Changing an antibody Fv against HD_1515

The target is UPF0352 protein HD_1515 from Haemophilus ducreyi.

Target sequence: MAKQSKYQSKQFEQLSYDLITILEKHKAPVDLSIMALGNLVSNILLENIQTETQRMVLADTFSTALKNSLKAR

Starting Fv, numbered sequentially along each chain: VH: QVQLVQSGAEVKKPGASVKVSCKASGYTSTKYDINWMRQAPGQGLEWMGWISPYDGGTTYADKFQGRVTFTLDTSISTAYMELSRLRSDDTAVYYCARDPYDLEFLGFDYWGQGTLVTVSS VL: DVVMTQSPLSLPVTLGQPASISCRSSQSLGEQNFFETLHWYLQKPGQSPQLLIYLIKNRASGVPDRFSGSGSGTDFTLKISRVEAEDVGVYYCMQDNFLPFTFGQGTKLEIK

Here is the predicted structure of the unmutated complex.
């Protein structure tokens, strides 16, 4: 049996679905979608992470994870 | 300034229960979960689960489900771990450690000093 | 459970020489999760564990830059560029991507 990820909750699935639905509702082109999501990630980190050092760590982790996901198909 | 101070060593007989405390100071306790680990003599670390002061939620590793209970006294910023039906192989140092409740992927930055629990027949 | 396997389990090192510790997971930490969350702890003799490296490669506060972490997927590495006497202790990797959280068996670093 595959090990369960701690982020495989119904809440996570519903949140992911709602985000996709909002982008589709606005008929957002790729560039608008990427810019909006990028600004949102930036604002979440600025609002919730107190030190610049930790914000840069999370930004680097996010960037690395994104690149890796694009390689995995 | 951040400290997790645990209760003192305990000697117990098989079948008994033990309750270990972990008092937090130097930070806002509702922003961090308390995780519990143990380390048998000469052995490695084993995660037991966590309790969140944010919402009172608990998660127990399957191995301990049914024998361990985490509780909390928010008025004194203290978390408790109670392990029941003790066996000799429960002899270990028990640690509490914190991680942010909304960033549960940054590891455990502060640990308590450990509490030796000895279970002897 | 995701099994974390460390190598070597015992690591005698001459002062000033480099050291390298391997940590391998039984399941890719990038499977099903966007982040790969892998951390390293040092337990010095008679002490509690202390966070050394978090999120594969980020040094915790106060950790000297001779410590570095790397890796992805199932293979992770901790390196010490020049071992000092204060580095003696047991090193543990830990994953917190999957429940239950699991530690490697530990690598005991000693000065020979």
């Amino acid at each position: 049996m595959a090990k369960q990820s701690k982020y495989q909750s119904k809440q996570f699935e519903q949140l992911s679905y709602d985000l996709i639905t909002i982008l589709e509702k606005h008929k957002a082109p790729v560039d608008l979608s990427i810019m909006a999501l990028g600004n949102l990630v930036s604002n979440i980190l600025l609002e919730n992470i107190q030190t610049e050092t930790q914000r840069m760590v999370l930004a680097d982790t996010f960037s690395t994870a994104l690149k890796n996901s694009l390689k995995a198909r | 300034q951040v400290q997790l101070v645990q209760s003192g060593a305990e000697v117990k007989k098989p079948g008994a229960s033990v309750k270990v405390s972990c008092k937090a100071s130097g930070y806002t306790s509702t922003k961090y979960d308390i995780n519990w680990m143990r380390q048998a003599p000469g052995q490695g670390l084993e995660w037991m689960g966590w309790i969140s002061p944010y919402d009172g939620g608990t998660t127990y590793a399957d191995k301990f489900q049914g024998r361990v209970t985490f509780t909390l006294d928010t008025s004194i910023s203290t978390a408790y771990m109670e392990l029941s039906r003790l066996r000799s192989d429960d002899t270990a140092v028990y640690y509490c450690a914190r991680d942010p409740y909304d960033l549960e992927f940054l590891g455990f930055d502060y640990w308590g000093q450990g509490t030796l629990v000895t279970v002897s027949s | 459970d995701v099994v974390m396997t460390q190598s070597p389990l015992s690591l005698p090192v001459t002062l000033g020489q480099p050291a390298s510790i391997s940590c391998r997971s039984s399941q890719s930490l990038g499977e099903q999760n966007f982040f790969e969350t892998l951390h390293w702890y040092l337990q010095k003799p008679g002490q509690s564990p202390q966070l050394l490296i978090y999120l594969i490669k980020n040094r915790a506060s106060g950790v000297p830059d001779r410590f570095s972490g790397s890796g992805s997927g199932t293979d992770f590495t901790l390196k010490i560029s020049r071992v000092e006497a204060e580095d003696v202790g047991v090193y543990y990797c830990m994953q917190d991507n999957f429940l239950p959280f699991t530690f490697g068996q530990g690598t005991k670093l000693e000065i020979k």

Every structure and every effect on binding described here is computed, not measured.

What does VH L106F do to the starting Fv, our first reference?

Prediction: The design binds more weakly, and the reference stays. VH Leu106, in CDR-H3, only grazes target Gln54 and Leu58. With phenylalanine there, the complex cannot be modelled reliably, so no new contacts explain the loss. The larger, stiffer ring may fit this version of the loop poorly.

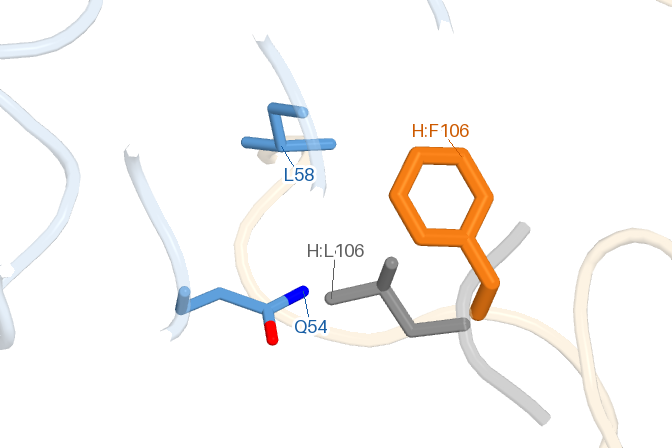
VH L106F beside target Gln54 and Leu58, with the old side chain gray, the new one orange and target residues blue. Throughout, dashed lines are the polar contacts of just the one model drawn; the text counts only contacts that most of the models share.

What happens when VH L106F is paired with VL T37E?

Prediction: The pair is expected to bind more weakly than the reference and is dropped. VL Thr37, in CDR-L1, has no lasting contact with the target, and glutamate adds both length and negative charge. The Fv's placement is uncertain, leaving the role of each new side chain unknown.

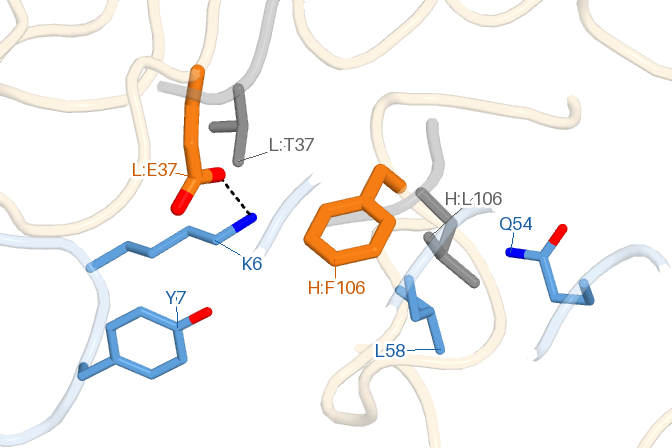
VH L106F and VL T37E with target Lys6, Tyr7, Gln54 and Leu58.

How does VL Q32F, in CDR-L1, compare?

Prediction: Binding is about the same, so the change is not kept. VL Gln32 has a backbone hydrogen bond with target Gln8. Phenylalanine retains it, adds another with target Ser5 and rests against Gln8. Elsewhere VL picks up target Met1, while VL Phe98 leaves target Gln4. Added contacts need not mean tighter predicted binding.

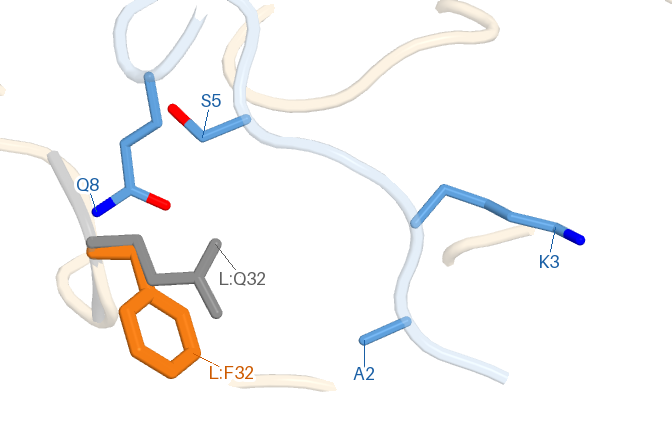
VL Q32F near target Ala2, Lys3, Ser5 and Gln8.

What if VL Q32G removes that side chain?

Prediction: Modelled binding hardly moves, and the reference stands. Glycine keeps the backbone bond with target Gln8, suggesting that the glutamine side chain is dispensable. VL Asp96 and Asn97 lose their backbone bonds with target Lys6, perhaps offset by VH Trp50 meeting that lysine and VH Asp62 forming a salt bridge with target Lys3.

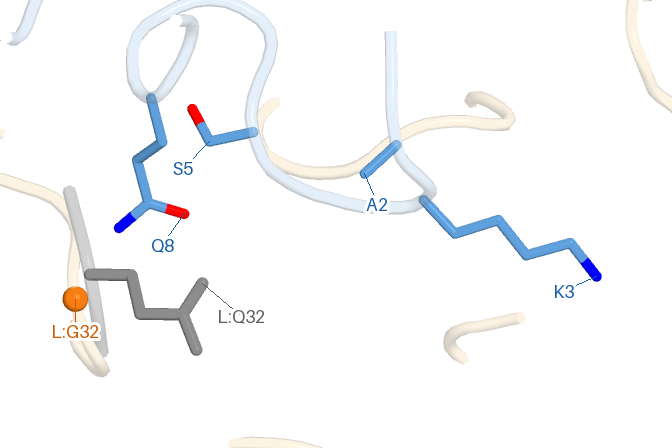
VL Q32G near target Ala2, Lys3, Ser5 and Gln8.

What follows from VL Q32T/N33Q?

Prediction: This design binds slightly more weakly and is set aside. VL Thr32 loses the bond with target Gln8, and VL Gln33 merely brushes target Ser5, to which the shorter asparagine hydrogen-bonds. The Fv shifts, trading backbone bonds at target Lys6 for contacts that include a salt bridge from VH Asp33. That trade may be unfavorable, but neither change can be blamed alone.

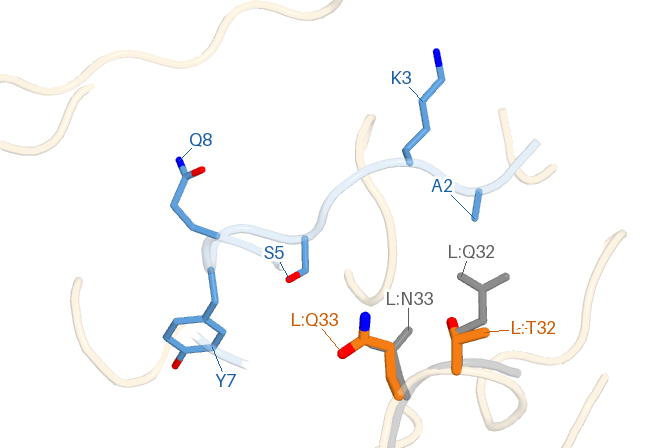
VL Q32T/N33Q with target Ser5, Tyr7, Gln8 and nearby residues.

How does the Fv respond to VL F35A?

Prediction: It binds more weakly, so phenylalanine stays. VL Phe35, in CDR-L1, lies against target Thr61, Phe62 and Ala65 on a helix. The alanine design yields no dependable structure, but a methyl group cannot cover the area of a ring, so lost hydrophobic packing is a likely cause.

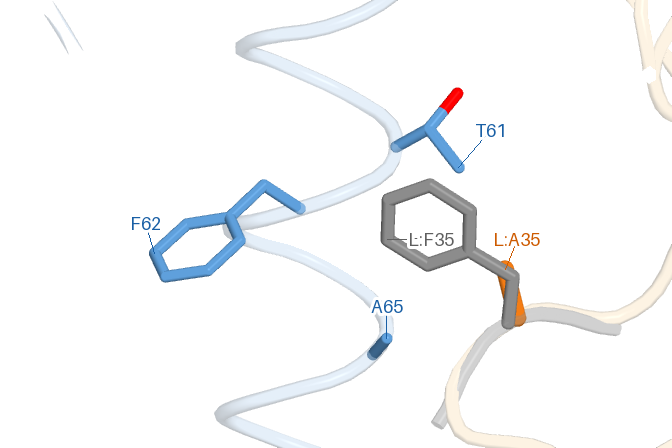
VL F35A facing target Thr61, Phe62 and Ala65.

What about VH E104P with VL Q32E/E36T/F101Y?

Prediction: The combination is computed to bind more weakly and is not adopted. In the reference, VH Glu104 and VL Gln32 have backbone bonds with target Lys6 and Gln8, respectively, while VL Glu36 skims target Asn68 and VL Phe101 skims Lys6. Proline could constrain the CDR-H3 backbone, but the new arrangement is too uncertain to single out any change.

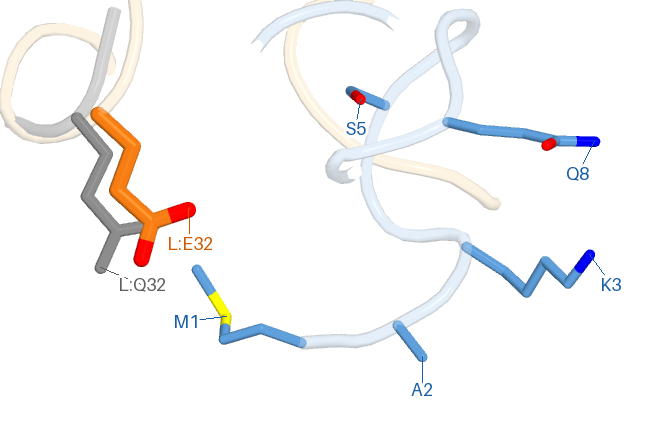
The VL Q32E change with target Met1, Ala2, Lys3, Ser5 and Gln8.

What comes of VH E104S/L106F with VL T37E/D96N?

Prediction: The design binds slightly more tightly and becomes the reference, with all four changes carried forward. VL Glu37 forms a salt bridge with target Lys6 and both hydrogen-bonds to and leans on target Tyr7, contacts that threonine lacks. VH Ser104 hydrogen-bonds to Lys6, VL Asn96 keeps the backbone bond to it, and VH Phe106 settles against target Gln54 and Leu58.

VH L106F and VL T37E weaken predicted binding as a pair, so their setting matters. Possibly, removing two acidic side chains near target Lys6 makes a new one easier to accommodate.

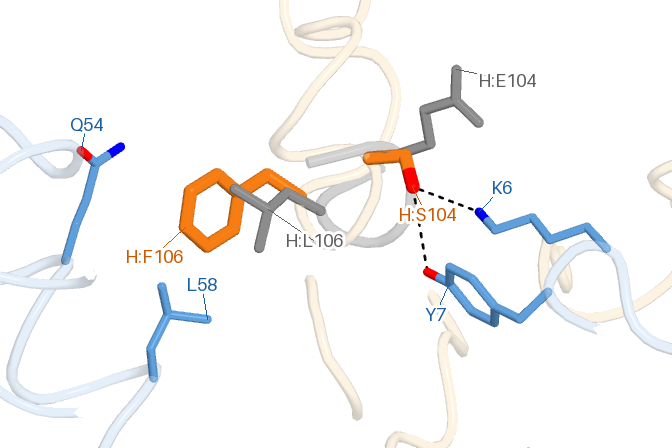
VH E104S/L106F with target Lys6, Tyr7, Gln54 and Leu58.

What is the effect of VH D99S with VL Q32L?

Prediction: This Fv binds more tightly and takes over as the reference. The contacts do not readily say why. Neither aspartate nor serine at VH 99 touches the target steadily, and VL Leu32 only grazes target Ser5, where glutamine had packing and a hydrogen bond. Elsewhere, VL gains contacts with target Met1 and Ala2 and loses some with Lys3. Removing a charge from CDR-H3 might help indirectly, but the two changes are not separated.

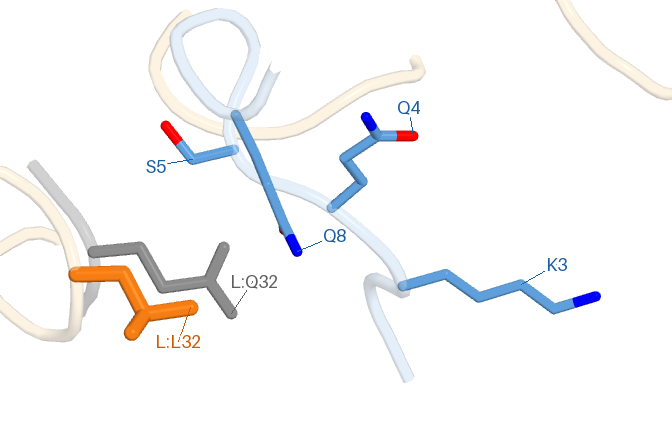
VL Q32L beside target Lys3, Gln4, Ser5 and Gln8.

What happens when VL N96D restores the original aspartate in CDR-L3?

Prediction: The design binds slightly more tightly and is the new reference. VL Asp96 keeps asparagine's backbone bond with target Lys6 and adds a salt bridge to it, although VL contacts with target Met1 and Ala2 are lost. The two side chains are nearly the same size, so charge is the likely source of the gain.

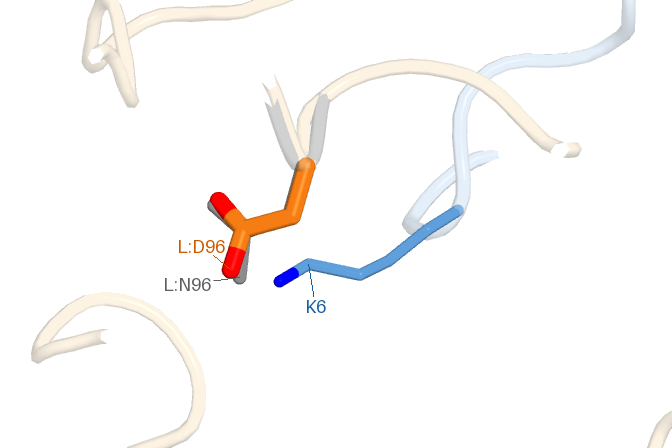
VL N96D next to target Lys6.

And when VH F106L restores the original leucine?

Prediction: Binding is essentially unchanged, and the reference keeps phenylalanine. The ring's packing against target Gln54 and Leu58 gives way to a light touch, while VL Tyr54 gains a hydrogen bond to target Gln54. In this background the ring appears to be optional.

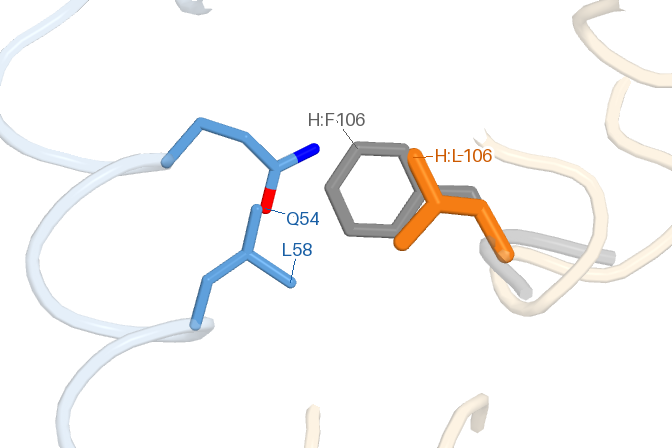
VH F106L beside target Gln54 and Leu58.

How does VL D96Q fare?

Prediction: It is expected to bind more weakly, so aspartate remains. VL Gln96 preserves the backbone bond with target Lys6 but cannot form the salt bridge. VH Ser104 also loses its backbone bond with Lys6, and packing lapses between VL Glu37 and target Tyr7 and between VL Tyr54 and target Val57. Both neutral amides trail aspartate here, which points to charge; glutamine's extra length may disturb its neighbors as well.

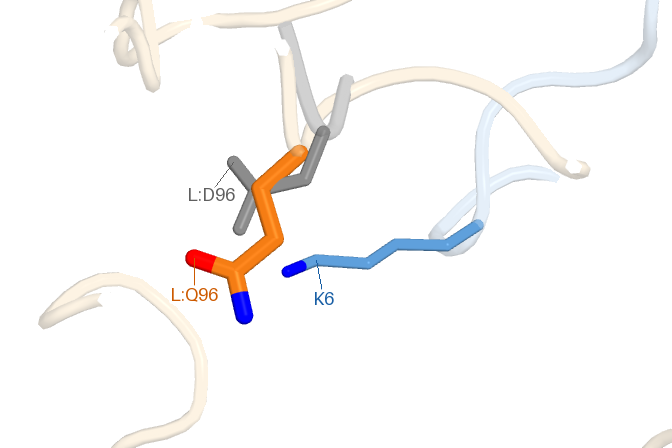
VL D96Q next to target Lys6.

What does VL Y54L/L55N/N58V/N97Q do?

Prediction: This Fv binds far more weakly and is discarded. In the reference, framework VL Tyr54 and CDR-L2 VL Asn58 sit against target Val57, and VL Leu55 lightly meets target Val57, Leu58 and Thr61. VL Asn97 bonds backbone to backbone with target Lys6. No trustworthy placement emerges for the new design. It may upset both the helix contacts and the loop contacts, though each change's share is unknown.

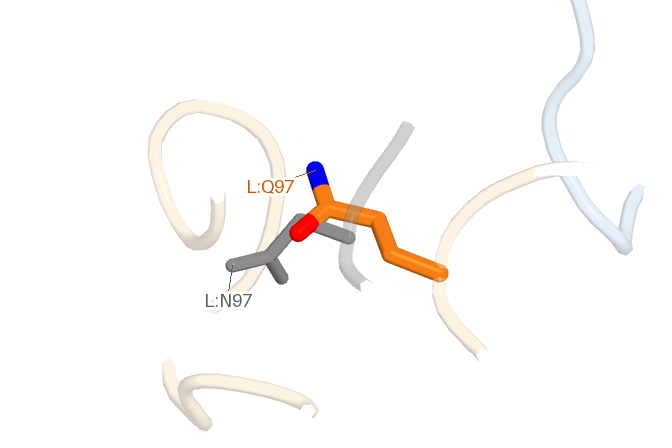
The VL N97Q change, with no target residue near enough to be drawn.

What results from VH F106L with VL L32E?

Prediction: Computed binding stays about level, and neither change is kept. VH Leu106 again makes only faint contact with target Gln54 and Leu58, while VL Glu32 brushes target Ser5 and Gln8 just as leucine does. New hydrogen bonds elsewhere, to target Met1, Tyr7 and Gln54, bring no net gain. VL position 32 seems able to accept a charge.

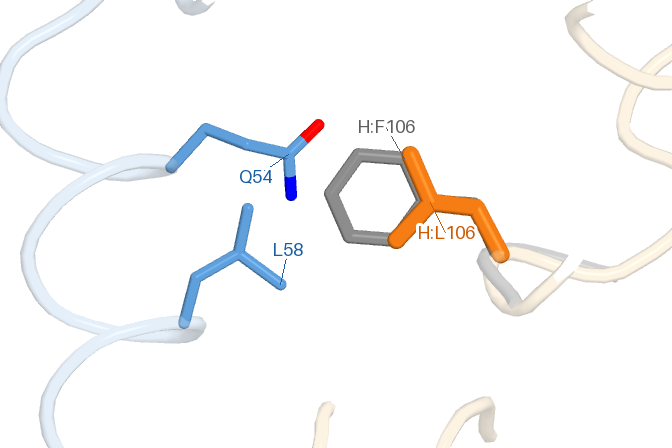
The VH F106L change with target Gln54 and Leu58.

How does VH Y54K with VL N33F/L99I/F101Y compare?

Prediction: There is little difference in binding, and the reference holds. VL Phe33 gives up asparagine's hydrogen bond with target Ser5 and covers target Phe62, Ala65 and Leu66. Meanwhile VL Phe34 leaves Phe62 and Ala65 for Ser5, so one ring appears largely to replace another. VL Ile99 touches target Lys6 as leucine does, with its backbone bond moving from target Gln4 to Lys3. VL Tyr101 hydrogen-bonds to Lys6 where phenylalanine packed against it. VH position 54 has no steady contact in either form.

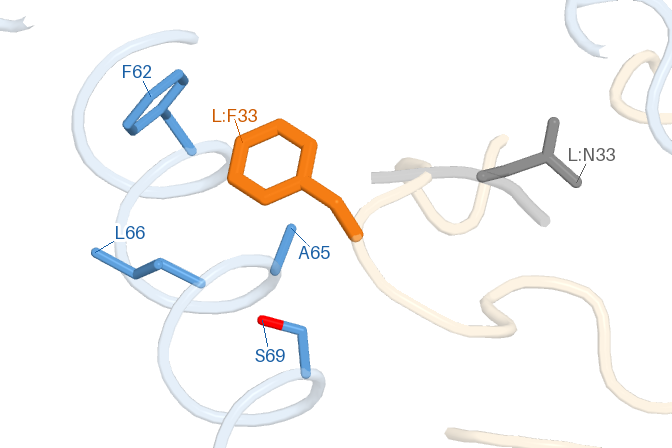
VL N33F with target Phe62, Ala65, Leu66 and Ser69, the old binder overlaid on the new pose.

What does VL Q27I do in CDR-L1?

Prediction: The design binds about as tightly as the reference, which is retained. VL Gln27 has no persistent target contact, whereas isoleucine lies against target Lys3, and VH Ser104 gains a hydrogen bond to target Tyr7. Extra contact near the target's N-terminal tip again seems to count for little.

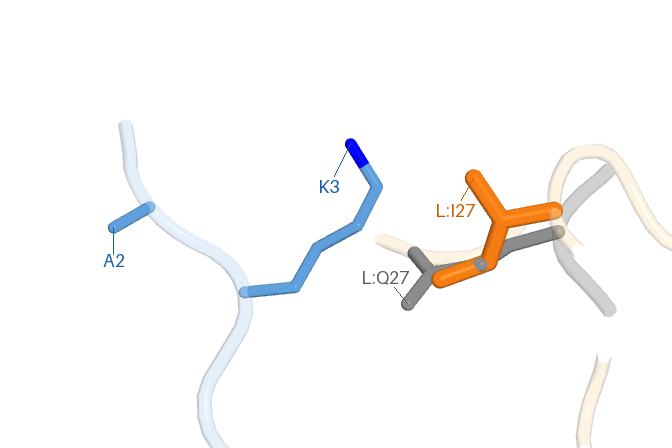
VL Q27I near target Ala2 and Lys3.

The best design overall is the reference reached with VL N96D. It differs from the start by VH D99S/E104S/L106F and VL Q32L/T37E, and is predicted to bind far more tightly, with moderate confidence in the modelled interface.

Final Fv: VH: QVQLVQSGAEVKKPGASVKVSCKASGYTSTKYDINWMRQAPGQGLEWMGWISPYDGGTTYADKFQGRVTFTLDTSISTAYMELSRLRSDDTAVYYCARSPYDLSFFGFDYWGQGTLVTVSS VL: DVVMTQSPLSLPVTLGQPASISCRSSQSLGELNFFEELHWYLQKPGQSPQLLIYLIKNRASGVPDRFSGSGSGTDFTLKISRVEAEDVGVYYCMQDNFLPFTFGQGTKLEIK

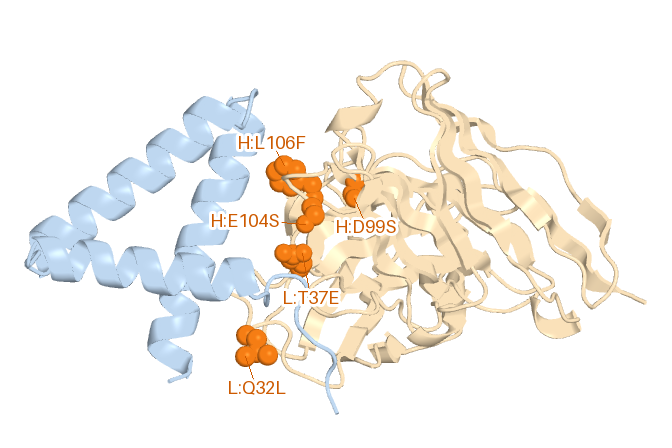
The whole final complex, with the target pale blue, the binder pale orange and side chains that differ from the start as orange spheres.

The predictions favor a binder that surrounds target Lys6 with acidic and hydrogen-bonding groups. Aspartate at VL 96 has the most direct support. VL Glu37 adds a salt bridge and reaches target Tyr7, and the small, polar VH Ser104 bonds to Lys6, though these two are favored only as part of a group. VL Asn97 and Leu99 hold the same target loop through their backbones, VL Leu99 and Phe101 flank the lysine with nonpolar side chains, and VL Asn33 bonds to target Ser5.

On the target's helical surface, the predictions favor aromatic cover, most clearly at VL Phe35, which with VL Phe34 spans target Thr61, Phe62, Ala65 and Leu66. VL Tyr54 and Asn58 meet target Val57. VH Phe105 on target Leu58, VH Leu103 on the loop residue Ile49 of the target, and the salt bridge from VL Lys57 to target Asp60 persist but are untested.

VL positions 27 and 32 appear tolerant, and VH 106 takes leucine or phenylalanine in the final background. The predictions argue against cutting VL Phe35 down to alanine, neutralizing VL Asp96, or replacing VL Tyr54, Leu55, Asn58 and Asn97 together, and they give little reward for extra contacts with target Met1 to Lys3.